Designing a minibinder against a bacterial HIT protein

The target is a bacterial histidine triad (HIT) protein, or possibly one domain of it.

Target sequence: MSSVPSTAFRLHPQLHEDTIHLGDFPLCQLLLLKNATLPWYILVPMLPGLREIHDLSRAHQHQLVDESSQLAMLMQQLHSPSKLNIAALGNMVPQLHLHHIARYESDPAWPGPVWGNLPAAAYDEAALEQLVERLHAHMPAFFTFARPWER

The site is mostly loops, including target residues T7 to F9, F25 to L27, M46 to P48 and M139 to F145, with H60, Q63 and H136 contributed by helices. The binder has 89 residues and meets it chiefly through helices 3 and 4.

Starting binder: MTVEEVLRELVEFLRDKMIEYGVPESEITGIDRDRLRRLIARAMREGIIRSIQDLYREIVDIILENLEDAEHRVELRIAVMEYMQRHLQ

Predicted starting complex, target first:
């Protein structure tokens, strides 16, 4: 009992509060931020004790980029963004999480970063159901939907 | 190309990956082979009609059922994906 092995993964409480868990890639949870102003997804590697990308093994760093790229391609298809912003910004939530944000030249924060510059907007139930249906039509094979979203 | 040949090949692939990742032998022997056998038999009977995503989820559910270590769970999800990419296209 003198050491505590890193045996369990736990999503940071603030991330849990701020997001909807859509499902899992092999390495990362896929989360949807609870702000409907822009399509904003977050990948969180399901390993304990990670703060930075370099805390991952080289193999897991490559897997993270593969999953990020799969999400990016999905976002292009679903949301037709002018640009994606991808960032590991997280001073208040130190658990490693990788933002993926669809940006439009017309969006409220363009051309600046979204942090501190977006209005609050909730997803309504119908909009969320429609998004999940589109995800089912386009999600790559090695992804498992979280229970509320299973067919 | 028999159910038993596929089961053996999958289990051996996973075992090699578990050993590479340092997963204890007891976790390897905890895999529910009867459920996996039945799943493989059903998948072979139904052919390509089943979605790869559903098959992946079902295999992972079986493999990870009694596995609690987060790193082992991640490594095995990746290993199942790698196996399916090589063998079940």
């Amino acid at each position: 009992m003198s050491s505590v092995p890193s045996t369990a993964f736990r999503l940071h409480p603030q991330l849990h509060e701020d997001t909807i868990h859509l499902g899992d890639f092999p390495l990362c949870q896929l989360l949807l931020l609870k702000n409907a102003t822009l399509p904003w997804y977050i990948l969180v590697p399901m390993l304990p004790g990670l703060r930075e990308i370099h805390d991952l093994s080289r193999a897991h760093q490559h897997q993270l980029v593969d999953e990020s790229s799969q999400l990016a391609m999905l976002m292009q298809q679903l949301h037709s963004p002018s640009k994606l912003n991808i960032a590991a910004l997280g001073n208040m939530v130190p658990q490693l999480h990788l933002h993926h944000i669809a940006r439009y030249e017309s969006d409220p924060a363009w051309p600046g970063p979204v942090w501190g510059n977006l209005p609050a907007a909730a997803y309504d139930e119908a909009a969320l159901e429609q998004l999940v249906e589109r995800l089912h039509a386009h999600m790559p094979a090695f992804f498992t939907f979280a229970r509320p979203w299973e067919r | 190309m028999t159910v038993e040949e596929v089961l053996r090949e999958l289990v051996e692939f996973l075992r090699d990956k578990m050993i590479e990742y340092g997963v204890p032998e007891s976790e390897i022997t905890g895999i529910d082979r009867d459920r996996l056998r039945r799943l493989i038999a059903r998948a072979m009977r139904e052919g390509i009609i089943r979605s790869i995503q559903d098959l992946y989820r079902e295999i992972v559910d079986i493999i990870l059922e009694n596995l609690e270590d987060a790193e082992h769970r991640v490594e095995l999800r990746i290993a199942v994906m790698e196996y399916m990419q090589r063998h079940l296209q």

All structures and shifts in binding described here come from computation, not experiment. Each round alters the parent sequence, the best design up to that point.

What does A70Y do? The binder's A70, in helix 4, forms a backbone-to-backbone hydrogen bond with the target's T7 and rests against A8 and F9. Computed binding goes down. Tyrosine keeps these contacts, but the binder's Y56 leaves the target's F142, suggesting that the bulky ring disturbs the fit elsewhere.

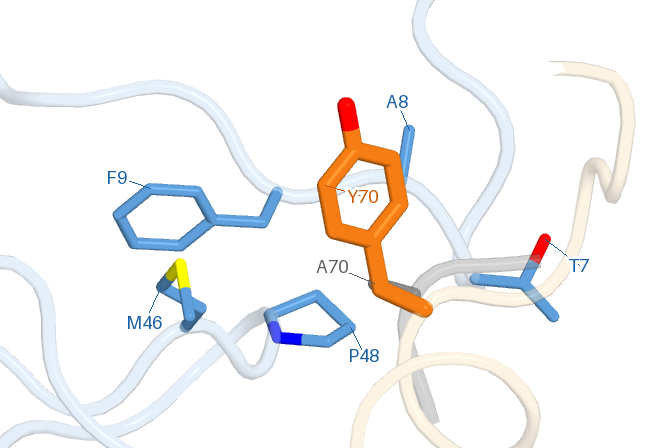
A70Y beside the target's T7, A8 and F9, with the old side chain gray, the new one orange and target residues blue. Only one of the repeated predictions is pictured each time, with dashes for its possible hydrogen bonds; a bond that most other predictions lack is treated as absent in the text.

How does A70F fare, replacing the same alanine against the target's T7, A8 and F9? It is a poorer predicted binder. Local contacts survive, and the binder's Y56 again loses the target's F142. Ring size, more than tyrosine's hydroxyl, is the likely problem.

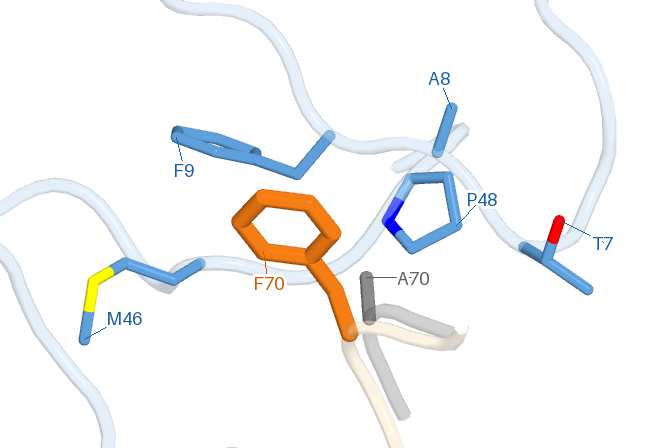
A70F beside the target's T7, A8 and F9.

What about A79L, at a helix 4 position with no lasting target contact? The change is predicted to strengthen binding and enters the parent sequence. Leucine makes no steady contact either, but the binder's R77 gains a salt bridge to the target's D24 and its I78 reaches P26, while its E75 loses a hydrogen bond to H60. Leucine may act indirectly, by settling the helix.

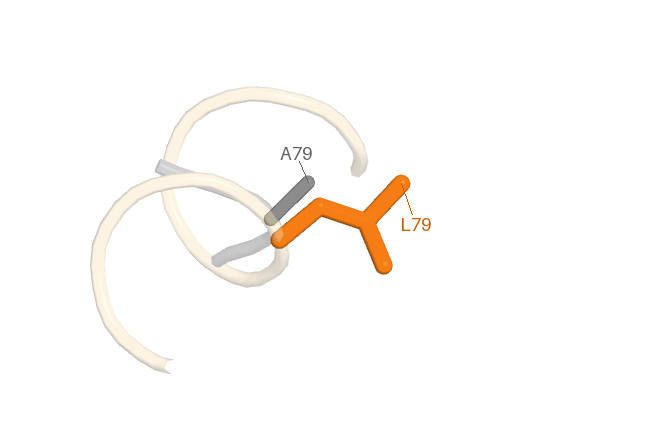
A79L, with no target residue near enough to draw.

What happens with R77I? The binder's R77, in helix 4, pairs with the target's D24 and lies against P26 and M46. Computed binding drops sharply. Isoleucine retains only P26; this spot probably prefers a long side chain with a positive, hydrogen-bonding tip.

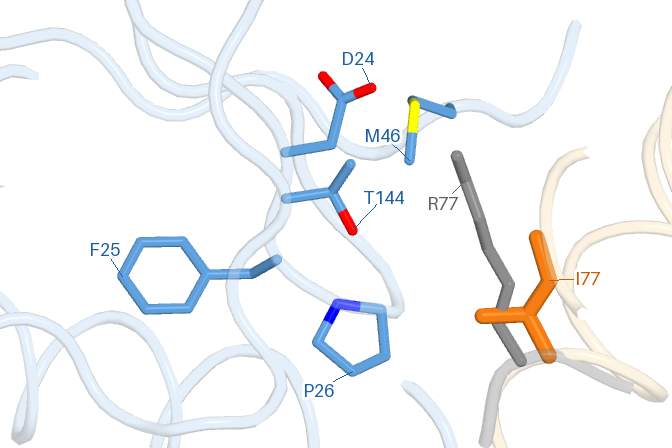
R77I among the target's D24, F25, P26, M46 and T144.

How does Y56L/M81F compare? The binder's Y56, in helix 3, touches the target's F142, and its M81, in helix 4, touches P26 and F142. The pair is computed to be highly unfavorable. F81 keeps methionine's partners, whereas L56 has no steady contact. That points toward position 56, though this round cannot separate the changes.

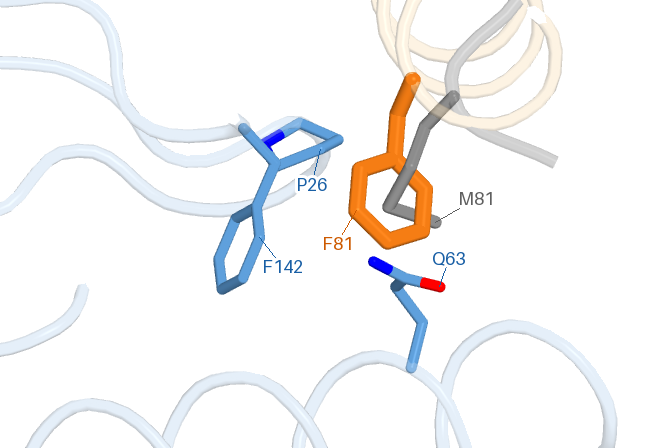
M81F near the target's P26, Q63 and F142.

What follows from M84K, where a helix 4 methionine leans on the target's F142? The change is predicted to weaken binding. Lysine hydrogen-bonds to the backbone of the target's A141 but gives up F142, as does the binder's Y56. The new bond probably cannot repay the lost hydrophobic packing.

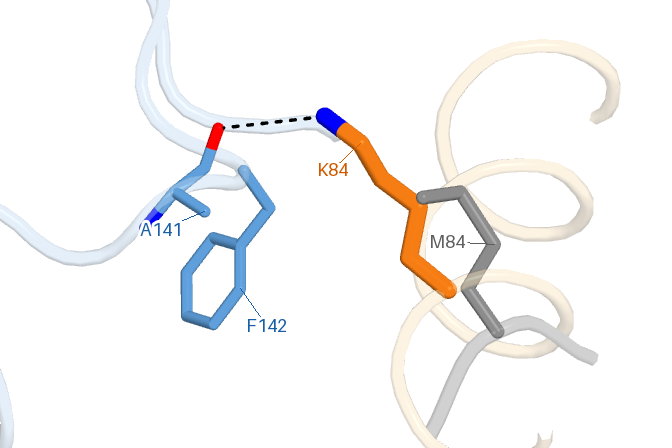
M84K beside the target's A141 and F142.

What is the effect of D69Y? The binder's D69 sits in the loop before helix 4, without a stable target partner. This variant is a much poorer predicted binder. Tyrosine reaches the target's P5, but the binder's R77 loses D24 and its I78 loses P26. Aspartate may help position the helix that follows it.

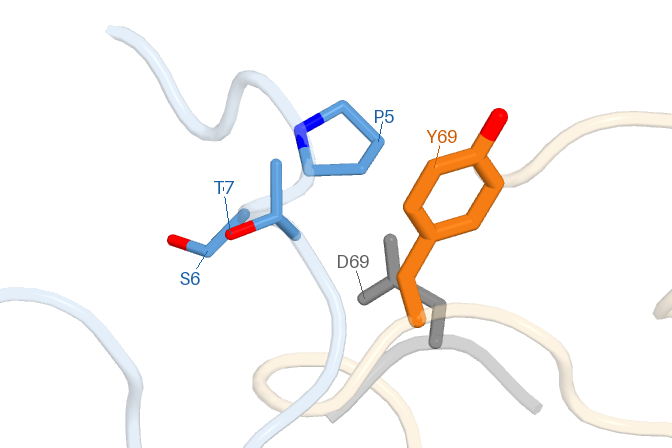
D69Y near the target's P5, S6 and T7.

What does Y56L do alone, replacing the tyrosine that meets the target's F142? Computed binding falls steeply, so this change suffices for a large loss without M81F. Leucine here touches the target's F142 and T144, yet presumably cannot match a broad aromatic ring against that surface.

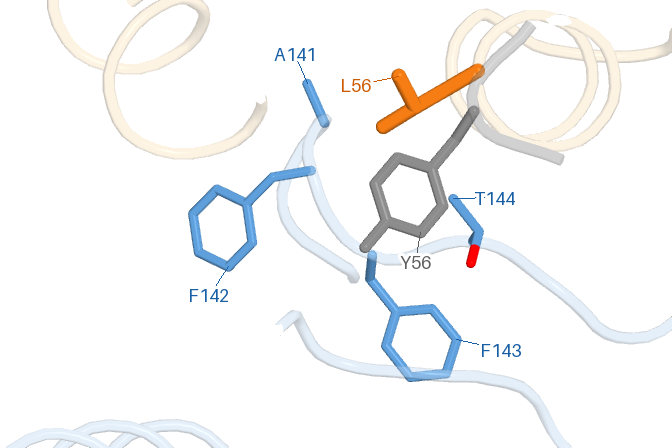
Y56L by the target's A141 to T144, with the old binder laid onto the new pose.

How does D69S fare at the loop aspartate, which has no steady target contact? It is predicted to weaken binding greatly. Serine only grazes the target's T7, the binder shifts, and its Y56, R77 and I78 lose F142, D24 and P26 respectively. With large and small replacements both costly, aspartate itself seems to matter.

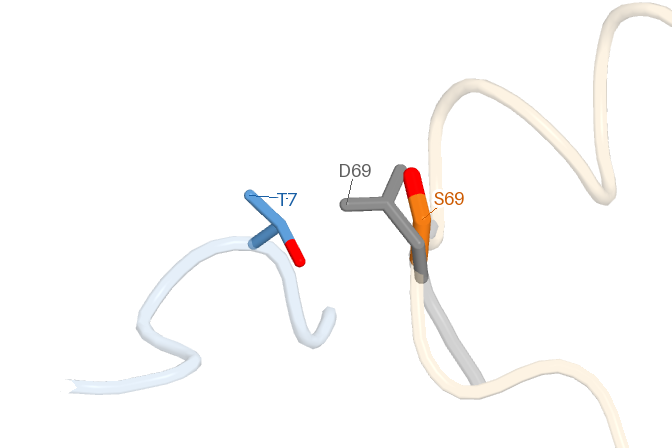
D69S next to the target's T7.

And E58A, at a helix 3 glutamate with no persistent hold on the target? The change is computed to be unfavorable. Alanine has no target partner either. The binder's R77 trades its salt bridge with the target's D24 for a hydrogen bond to T144, but the contacts offer no clear explanation.

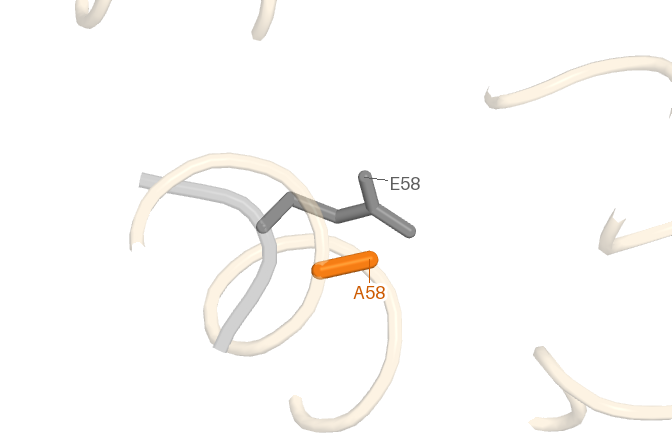
E58A, with no target residue close enough to show.

What comes of Q53R? The binder's Q53, in helix 3, rests on the target's A141. Computed binding goes up, and R53 joins L79 in the parent sequence. Arginine hydrogen-bonds to the backbone of the target's H136, M139 and P140 and lies along M139, A141 and F145. Its reach and hydrogen-bond donors plausibly suit the exposed carbonyls there.

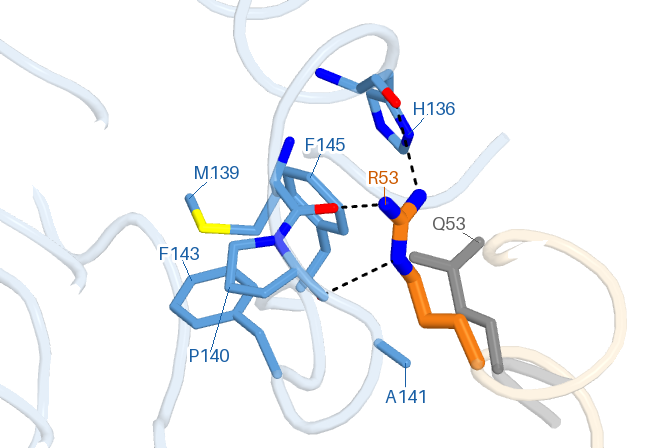
Q53R among the target's H136, M139, P140, A141 and F145.

How does I48T/R77K turn out? The binder's I48, in a loop, makes no regular target contact, while its R77 bridges to the target's D24 and touches P26 and M46. The result is a better predicted binder, and both changes are carried forward. T48 remains without a partner; K77 gives up D24 and M46 but hydrogen-bonds to the backbone of P26. The binder's Y56 gains the target's F143 and T144, and its V60 gains T144. Closer seating of helix 3 may explain the gain, which cannot be assigned to either change alone.

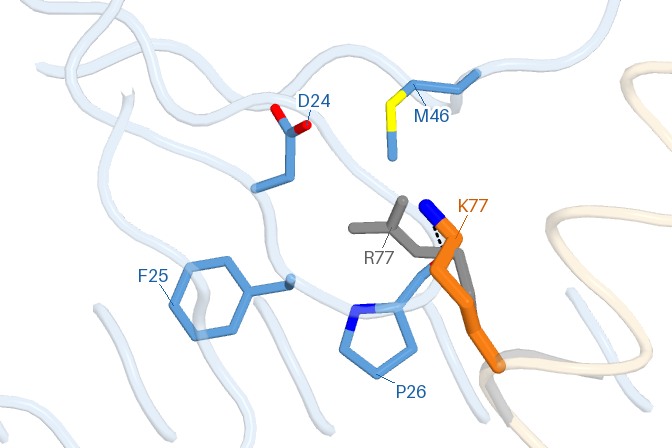
R77K near the target's D24, F25, P26 and M46.

What does the reversal R53Q do? The binder's R53 now bonds to the backbone of the target's M139 and P140 and contacts M139, A141 and F145. Computed binding is about the same, and R53 stays. Glutamine keeps those backbone bonds and the A141 contact, which may be enough in this parent sequence, so arginine's advantage seems to depend on context.

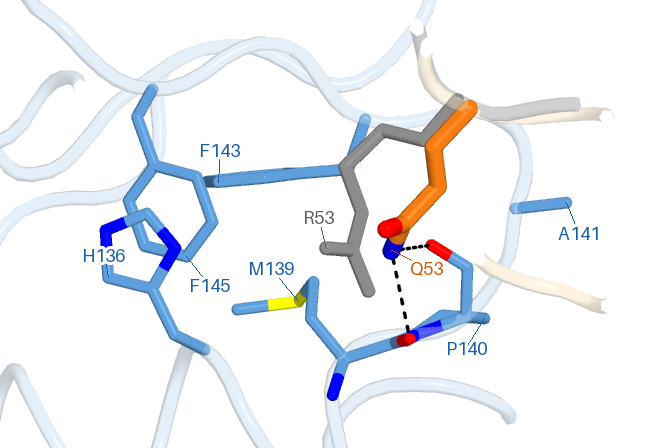
R53Q among the target's H136, M139, P140, A141 and F145.

What about Q89R, at the binder's last residue, which touches the target's F142? Predicted binding hardly moves, and the change is not kept. Arginine makes no lasting contact, suggesting that this terminal interaction contributes little.

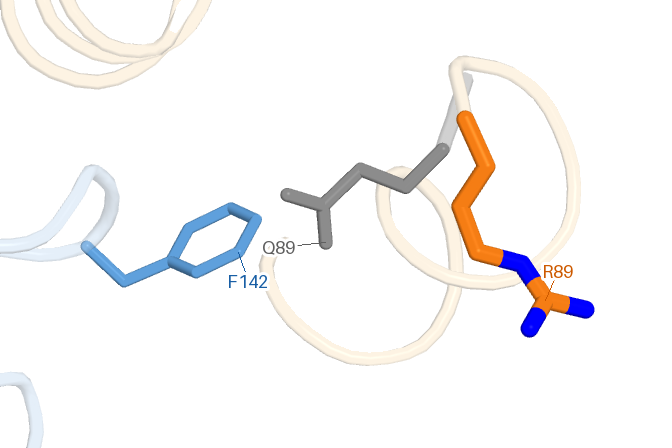
Q89R near the target's F142.

How does D69S behave in the current parent sequence, where D69 hydrogen-bonds to the target's T7? It is computed to be strongly unfavorable. Serine merely brushes T7, and the binder's I49 loses the target's P140 and A141. The missing bond may contribute, but serine was also costly without it, so a role in shaping the loop remains plausible.

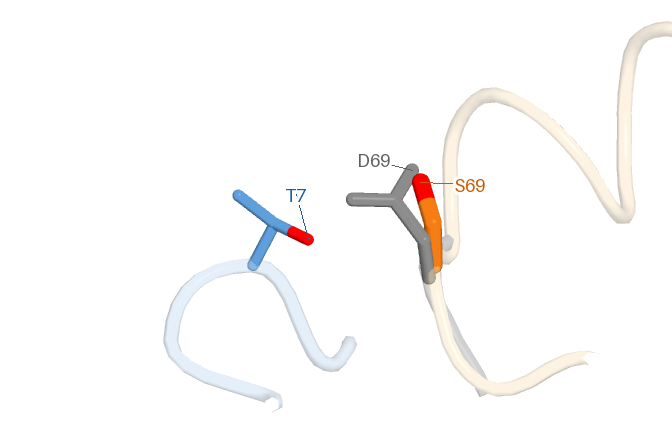
D69S beside the target's T7.

What happens with Q85E, where a helix 4 glutamine lies against the target's F142? The change is computed to be roughly neutral and is not adopted. Glutamate keeps the contact, probably because its similar shape matters more here than its charge.

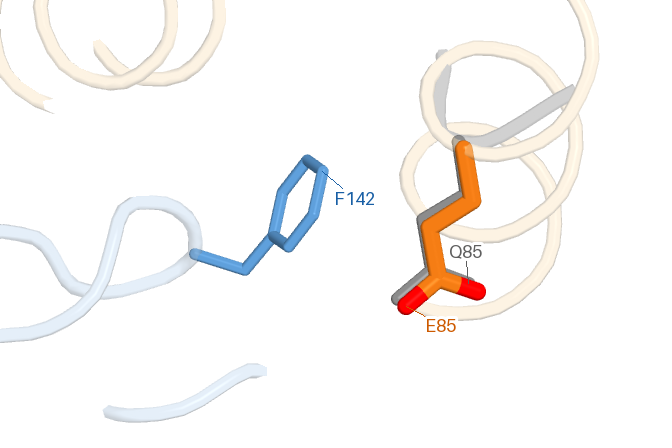
Q85E beside the target's F142.

How does D61E/V74I compare? The binder's D61, in helix 3, has no steady target partner, and its V74, in helix 4, nestles against the target's L27, M46 and L47. Computed binding is essentially level, so the parent sequence stands. E61 gains no partner, and I74 adds the target's H60, while the binder's Y56 and V60 lose T144. Gains and losses may offset each other.

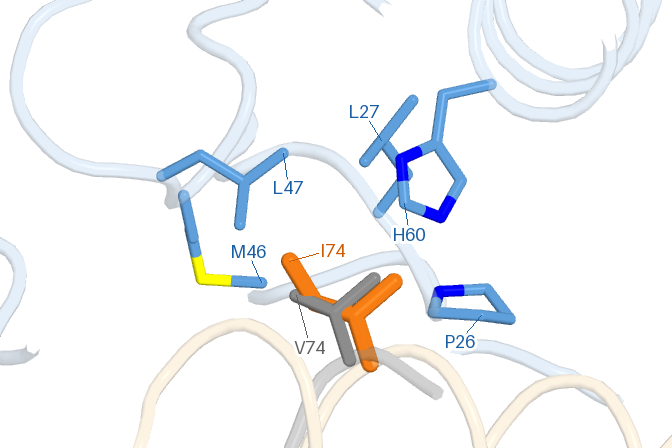
V74I among the target's P26, L27, M46, L47 and H60.

The best design overall carries I48T/Q53R/R77K/A79L. It is a far better predicted binder than the start, and its interface is modelled with confidence.

Final binder: MTVEEVLRELVEFLRDKMIEYGVPESEITGIDRDRLRRLIARAMREGTIRSIRDLYREIVDIILENLEDAEHRVELKILVMEYMQRHLQ

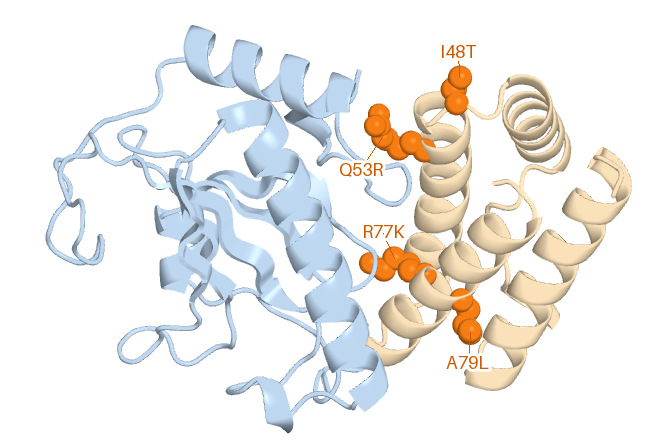
The final complex, with the target pale blue, the binder pale orange and side chains that differ from the start as orange spheres.

What does this target want from a binder? The predictions favor hydrophobic cover for the target's F142, supplied by the binder's I52, Y56, M81 and M84, with tyrosine preferred to leucine at 56 and methionine to lysine at 84. Binder position 53 suits a hydrogen-bond donor facing the backbone of the target's M139 and P140, either arginine or, in the final setting, glutamine.

Across the site, they favor aspartate at binder position 69 and a small residue at 70 by the target's T7, a branched hydrophobic residue at 74 against L27, M46 and L47, and lysine or arginine at 77 beside P26. Away from direct contact, L79 and E58 are worth keeping, while positions 85 and 89 appear tolerant. Aromatic rings at 70, isoleucine at 77 and serine or tyrosine at 69 are all predicted to weaken binding and are best avoided.